Client: The target is the RNA polymerase sigma factor SigZ from Cesiribacter andamanensis, possibly a single domain: MPPEQRLAVCLAEMLQLLPEGDRLPLQWADLEGLPQEEVARRLNMSLSGAKSRIQRARIKLRQQLEECCTVALDSGGKITDYYPKKGC

The starting nanobody, numbered sequentially, is: QVKLQESGGGLVQPGESLTLSCAVSVRDYIIVPTGWYRQAPGKQREMVASIDLFGDTYYLDSVKGRFTVSRDNTKNTVKLQMNSLKPEDTAIYYCNARVFEGFTFERYWGQGTQVTVSS

This is the structural model for those sequences.
């Protein structure tokens, strides 16, 4: 499987493990590319509140990926592969 | 290092079509969420069309049915097909990528390409 497909599978699995309150802001901001003002509107909160929610969600996604996915790097620091870890 | 280069802008008549292309140079050729944004003079930049890393597409309501975003993962190129162009589509069009690195999405922007639809 090409590395970009393994990343998509790993991200899809980790995104589904997040609570909806974290997953939706990430989906809208980072995957769909909606402006943070629109994310704030969808969440019915202030812009600063939406920015904070997105940031916390990014931290949770990072933690989930660090726990449950292994990334392979080449000598230049380029990500070359992504693997789900066992037990997730 | 990420580089984005837009091309394909120009001057067209109402009702005509135009295809924008964004060359996305990503170090490891990974698939990235990529979108097209536009900014008309005196207005805020708005998301026009986007394609995520899963291949799902999203559109500004005013362009649905007229614009189509697509991606060629083998060439790291994202295209915006713009049909039935209207004077209100006149803007600088920017390519944006969200590159997943360091376990977060980092945003990158191109320099923009002008699309002008004559009135």
């Amino acid at each position: 499987m090409p590395p970009e497909q393994r990343l998509a599978v790993c991200l899809a699995e980790m995104l589904q493990l997040l609570p909806e309150g974290d997953r939706l802001p990430l989906q809208w901001a980072d995957l769909e590319g909606l402006p943070q003002e629109e994310v704030a509107r969808r969440l019915n909160m202030s812009l600063s509140g939406a920015k904070s929610r997105i940031q916390r969600a990014r931290i949770k996604l990072r933690q989930q990926l660090e726990e449950c996915c292994t990334v392979a790097l080449d000598s230049g620091g380029k990500i070359t592969d992504y693997y789900p870890k066992k037990g997730c | 290092q990420v580089k984005l280069q837009e091309s394909g802008g120009g001057l067209v008549q109402p009702g005509e079509s135009l295809t924008l292309s964004c060359a996305v140079s990503v170090r490891d050729y990974i698939i990235v969420p990529t979108g097209w944004y536009r900014q008309a003079p005196g207005k805020q930049r708005e998301m026009v069309a986007s394609i995520d890393l899963f291949g799902d597409t999203y559109y500004l309501d005013s362009v649905k049915g007229r614009f189509t975003v697509s991606r060629d993962n083998t060439k790291n190129t994202v295209k915006l097909q713009m049909n039935s162009l209207k004077p209100e589509d006149t803007a600088i069009y920017y390519c944006n990528a969200r590159v997943f690195e360091g376990f977060t999405f980092e945003r990158y922007w191109g320099q923009g390409t002008q699309v002008t639809v004559s009135s």

Where is the site?

Consultant: It spans the target's helical residues within E4–L11, L26–E32 and R58–E66, strand residues C69, V71 and L73, and nearby loops. Every structure and outcome here is computed, not measured. Each round is compared with the parent sequence, the best design so far.

Client: Would P33W with F103R be a gain or a loss for binding?

Consultant: A predicted loss. CDR1 gains a bulky ring and CDR3 swaps a ring for a charge, but neither parent nor variant docks reliably, so contacts cannot explain it.

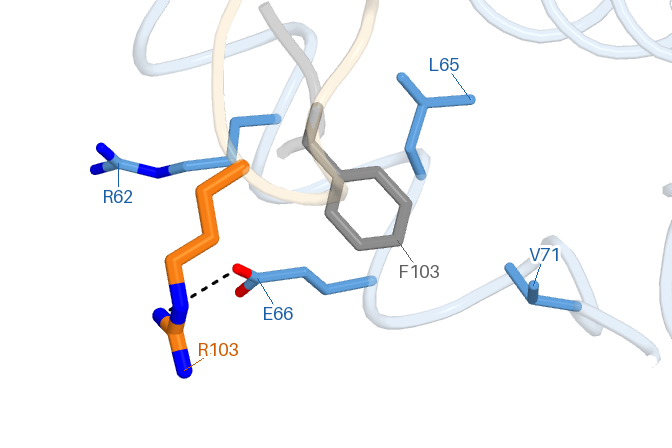
F103R near target R62, L65, E66 and V71, with the old side chain gray, the new orange and the target blue. Only one of the repeated predictions is pictured each time, with dashes for its possible hydrogen bonds; a bond that most other predictions lack is treated as absent in the text.

Client: Judge Y29N with G102H: does binding drop?

Consultant: Yes, it is predicted to drop. CDR1 loses an aromatic and CDR3 a flexible glycine, with the placement still uncertain.

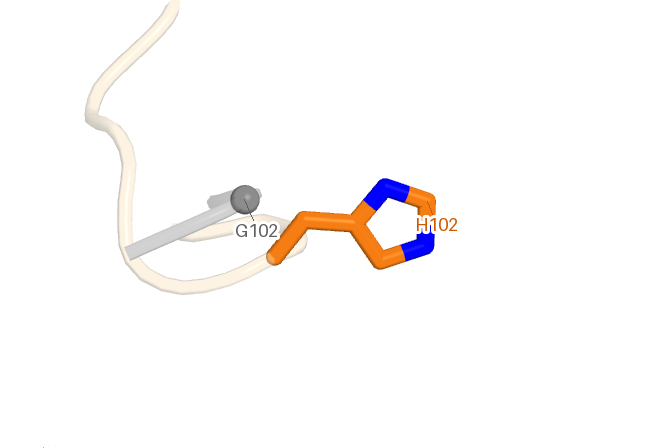
G102H, with no target residue close enough to draw.

Client: What is the expected affinity change for I30T with R98Y?

Consultant: An expected decrease. CDR1 becomes more polar and CDR3 loses a charge, again without dependable contacts to interpret.

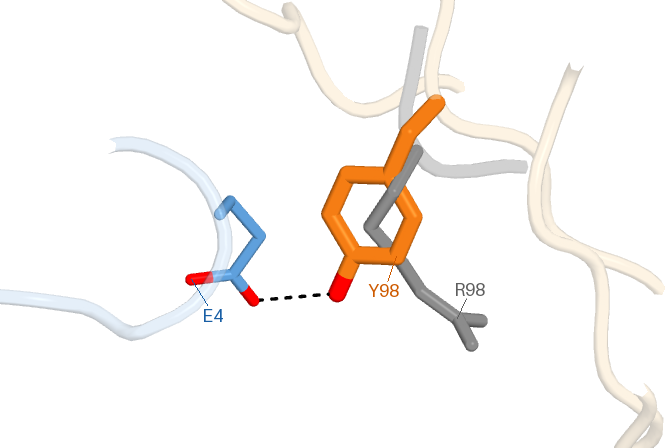
R98Y near target E4, with the old binder overlaid on the new pose.

Client: Does G102S with F103G hurt or help?

Consultant: It hurts, in the model. CDR3 sheds a ring and its glycine moves along one place, but the docking remains unresolved.

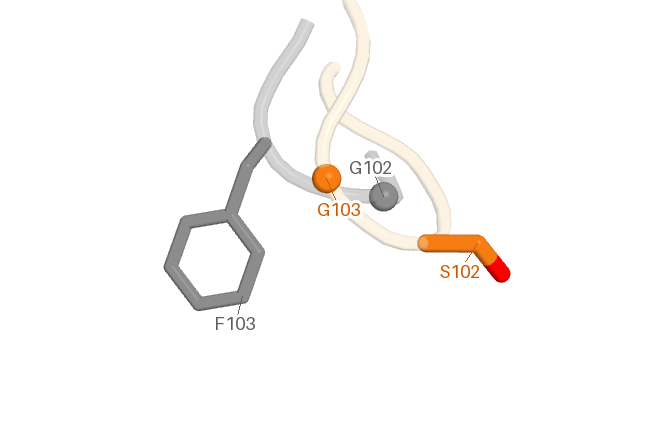
G102S and F103G, the old binder overlaid on the new pose, with no target residue nearby.

Client: How would you describe the impact of L53F with F105S?

Consultant: Negative, the prediction suggests. An aromatic enters CDR2 and another leaves CDR3. No trustworthy interface shows why that matters.

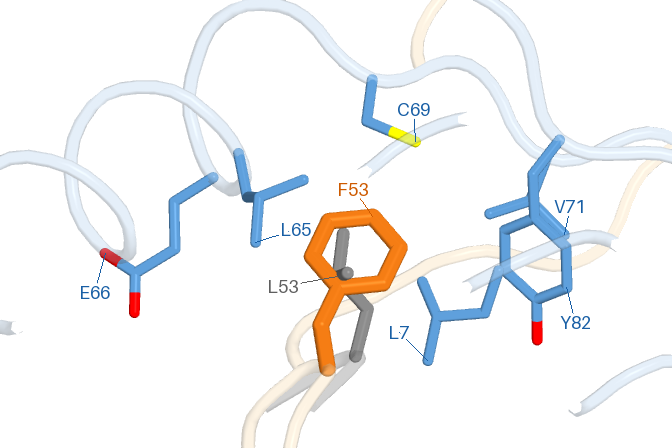
L53F near target L7, L65, V71 and Y82, with the old binder overlaid on the new pose.

Client: Is V32P with T104E a gain or a loss?

Consultant: A predicted gain, so this becomes the parent sequence. The binder now docks in a defined way. In CDR3, E104 grazes target R62, a complementary charge. P32 makes no consistent contact, though proline may stiffen CDR1. Either could be responsible.

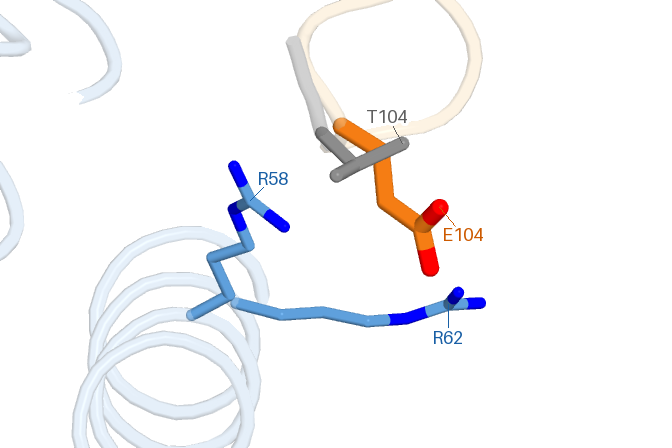
T104E beside target R58 and R62.

Client: Judge D28S, I30L and F103L together: does binding drop?

Consultant: Yes, sharply, in the prediction, and the docking becomes uncertain. In the parent, D28 brushes target I79 and T80, I30 meets target L7, and F103 lies against target R62, L65, E66, V71 and I79. Leucine may cover that broad patch less well than a ring.

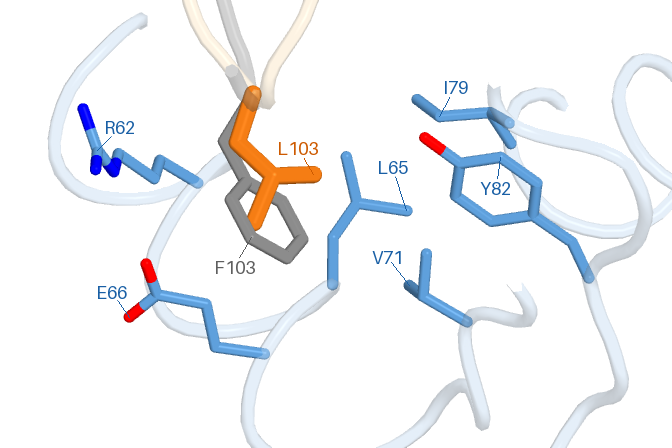
F103L among target R62, L65, E66, V71 and I79.

Client: What affinity change do you expect from Y58I with F103G?

Consultant: A large predicted decrease, with no settled pose. In CDR2, Y58 hydrogen-bonds to target Q27 and rests against target E32. Isoleucine cannot make that bond, and glycine leaves F103's patch uncovered.

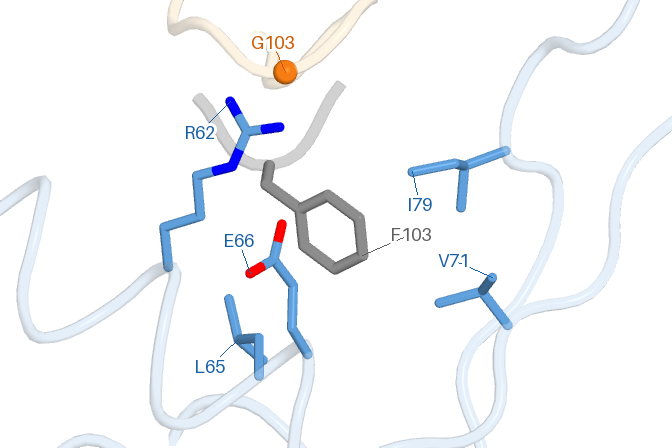
F103G overlaid on the parent's pose, near target R62, L65, V71 and I79.

Client: Say whether Y58F with F105M hurts or helps.

Consultant: It hurts badly, by the model, and the pose dissolves. Phenylalanine lacks the hydroxyl for bonding to target Q27, while flexible methionine replaces a CDR3 ring lying on target D30 and L31. Either could matter.

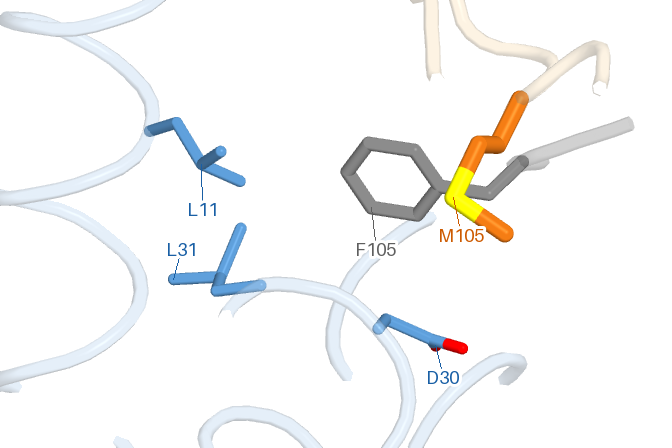
F105M near target L11, D30 and L31.

Client: What is the impact of Y29R, S50T and Y58F?

Consultant: Strongly negative, as modelled, with no reliable placement. The parent's Y29 touches target P3, and its S50 hydrogen-bonds to the backbone of target E32. Threonine's extra methyl may crowd that bond, and Y58's hydroxyl is missing again.

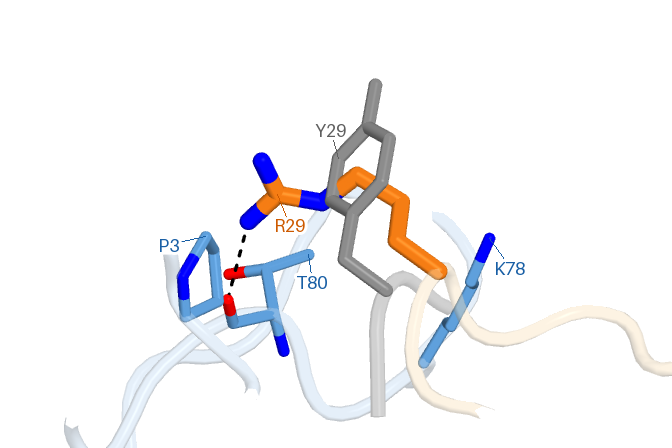
Y29R near target P3, K78 and T80.

Client: Would D52T, R98V and F103G be a gain or a loss?

Consultant: A heavy predicted loss, leaving the docking undefined. The parent's D52 contacts target L31, and its R98 hydrogen-bonds to the backbone of target D30 and L31. Valine cannot supply those bonds, and F103's ring goes too, so the cause is ambiguous.

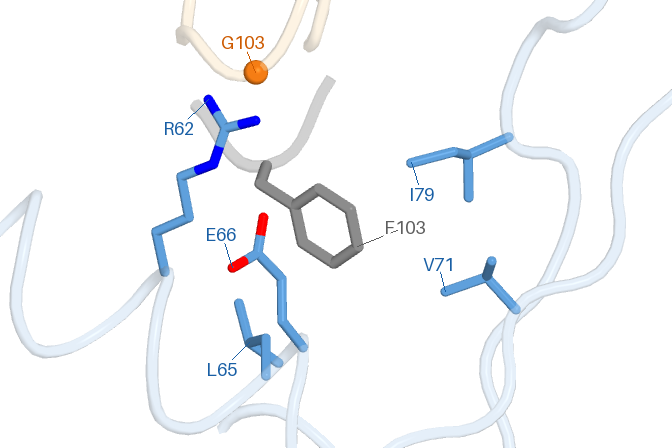
F103G overlaid on the parent's pose, facing target R62, L65, E66 and V71.

Client: Does binding drop with I30E and F54S?

Consultant: Yes, steeply, in the model, and no clear pose survives. The parent's I30 leans on target L7, and its F54 on target A8 and A12. Charged and polar replacements probably suit this nonpolar helix face poorly.

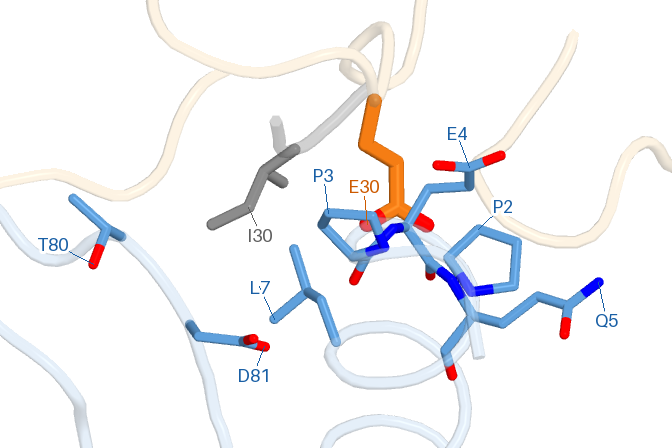
I30E overlaid on the parent's pose, near target P3, E4 and L7.

Client: What is the expected change for D28Y, Y29M and F105W?

Consultant: A decrease in predicted affinity. W105 keeps target D30 and L31, reaches target L11 and R58, and hydrogen-bonds to that D30. However, Y28 only skims target E4, M29 loses target P3, and binder F100 leaves target Y82. Extra contacts at one position need not improve the whole.

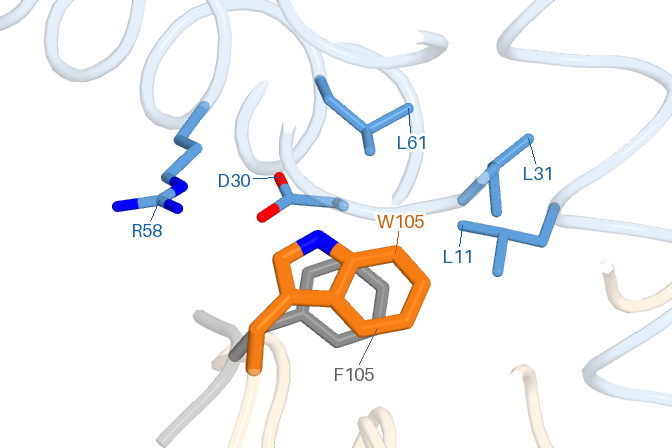
F105W among target L11, D30, L31, R58 and L61.

Client: Does combining P33A, D52T and R98V hurt or help?

Consultant: It helps, by prediction, and all three enter the parent sequence. The pose shifts: binder positions 33 and 52 move from target L31 to E32, and V98 rests on target D30 in place of arginine's backbone bonds. Binder P32 now meets target L31, and binder D28 forms a salt bridge with target K78, while contacts with target A12 and Y82 go, as does F103's with target R62. Since D52T and R98V are tolerated here, their earlier setback may reflect F103G, or the absence of P33A.

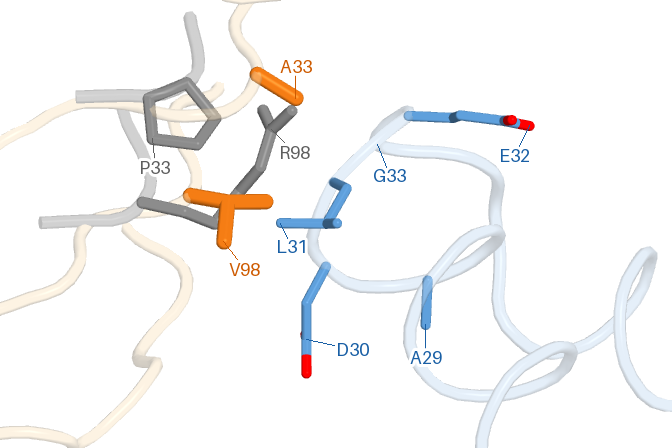
R98V and P33A beside target A29 through G33.

Client: How would you describe the impact of S50A with R107Y?

Consultant: Very negative, the model says, with the pose no longer secure. Binder S50 bonds to target E32's backbone, and R107 in CDR3 to the backbone of target A29, G33 and L34. Alanine has no hydroxyl and tyrosine cannot mimic arginine's several donors, which plausibly unfastens this stretch.

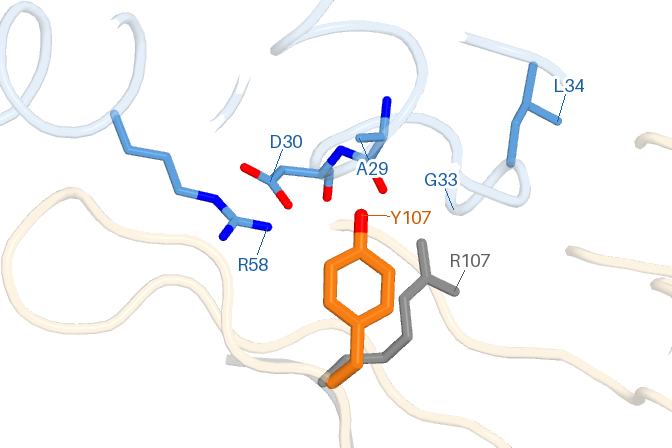
R107Y overlaid on the parent's pose, near target A29, D30, G33 and L34.

Client: Is D28S with I30L a gain or a loss?

Consultant: A predicted gain, and both are carried forward. S28 gives up the salt bridge to target K78, while L30 keeps target E4 and L7 and adds A8, perhaps fitting the helix better. This casts suspicion on F103L in the earlier round with this pair, although that parent differed.

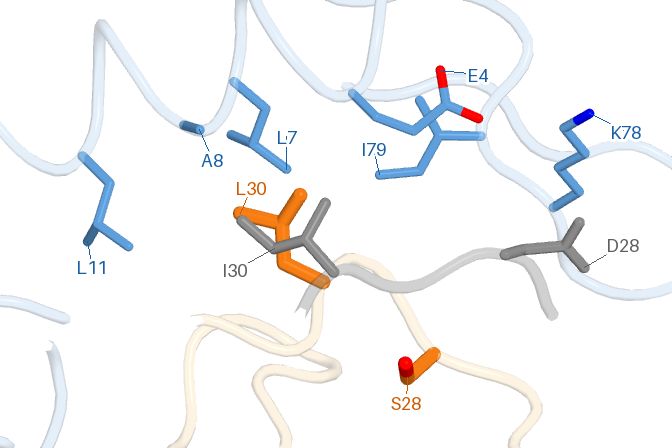
I30L and D28S near target E4, L7, A8 and K78.

Client: Judge A33I with S50Y: does binding drop?

Consultant: Yes, predicted binding falls greatly and the placement turns doubtful. Binder A33 sits against target E32, whose backbone bonds to binder S50. Larger side chains probably do not fit there.

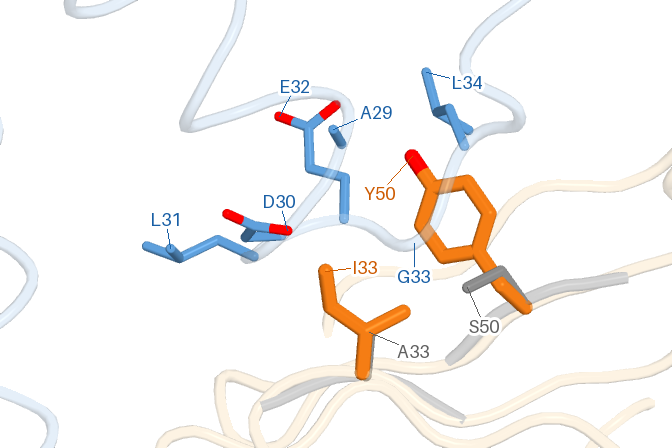
A33I and S50Y overlaid on the parent's pose, near target L31, E32 and G33.

Client: What affinity change is expected for Y58R with F103L?

Consultant: A large computed decrease. R58 on the binder turns tyrosine's hydrogen bond with target E32 into a salt bridge, but approaches the like charge of target R42. L103 keeps target L65 and E66 and gains R62, yet loses C69 and V71. Binder S50 also loses its backbone bond, and R107 its packing against target G33. Repulsion and poorer coverage could both contribute.

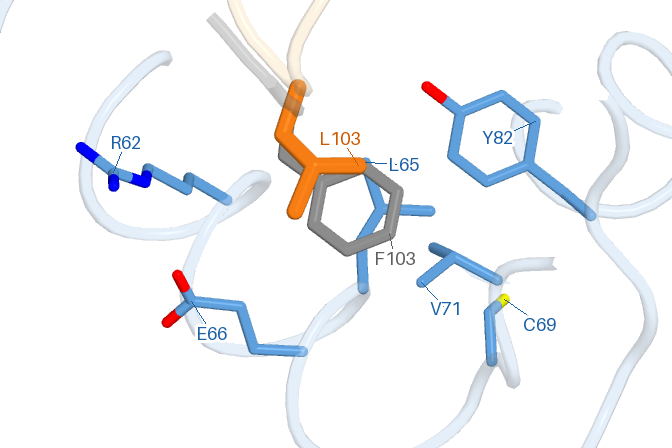
L103 from F103L among target R62, L65, E66, C69 and V71.

Client: Which design is best overall?

Consultant: The one carrying D28S, I30L, V32P, P33A, D52T, R98V and T104E, with a confidently modelled interface and far better predicted binding than the start: QVKLQESGGGLVQPGESLTLSCAVSVRSYLIPATGWYRQAPGKQREMVASITLFGDTYYLDSVKGRFTVSRDNTKNTVKLQMNSLKPEDTAIYYCNAVVFEGFEFERYWGQGTQVTVSS

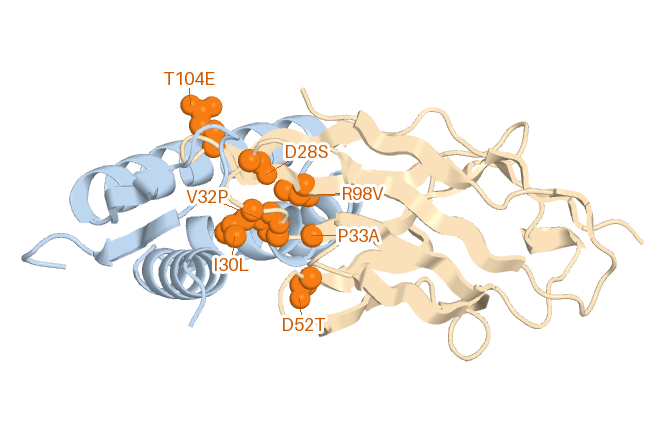
The final complex, target pale blue and binder pale orange, with changed side chains as orange spheres.

Client: What does this target want from a binder?

Consultant: The predictions favor aromatic cover for its hydrophobic surface: binder F103 on target L65, C69 and V71, F105 on target L11, L26, L31 and L61, and F100 on target L11 and L65. The target's first helix suits nonpolar partners, with binder Y29, L30 and F54 around its L7 and A8.

Target A29–L34 offers backbone hydrogen bonds, met by the binder's small S50, its R107 and framework Y37. Binder Y58 bonds to target E32, compact A33 and V98 sit alongside, and acidic E104 pairs with target R62.

The predictions argue against shrinking F103, making positions 30 and 54 polar, enlarging 33 and 50, removing those hydrogen-bond donors, or placing positive charge near target R42. Because replacements always come in groups, each single-position preference remains an inference.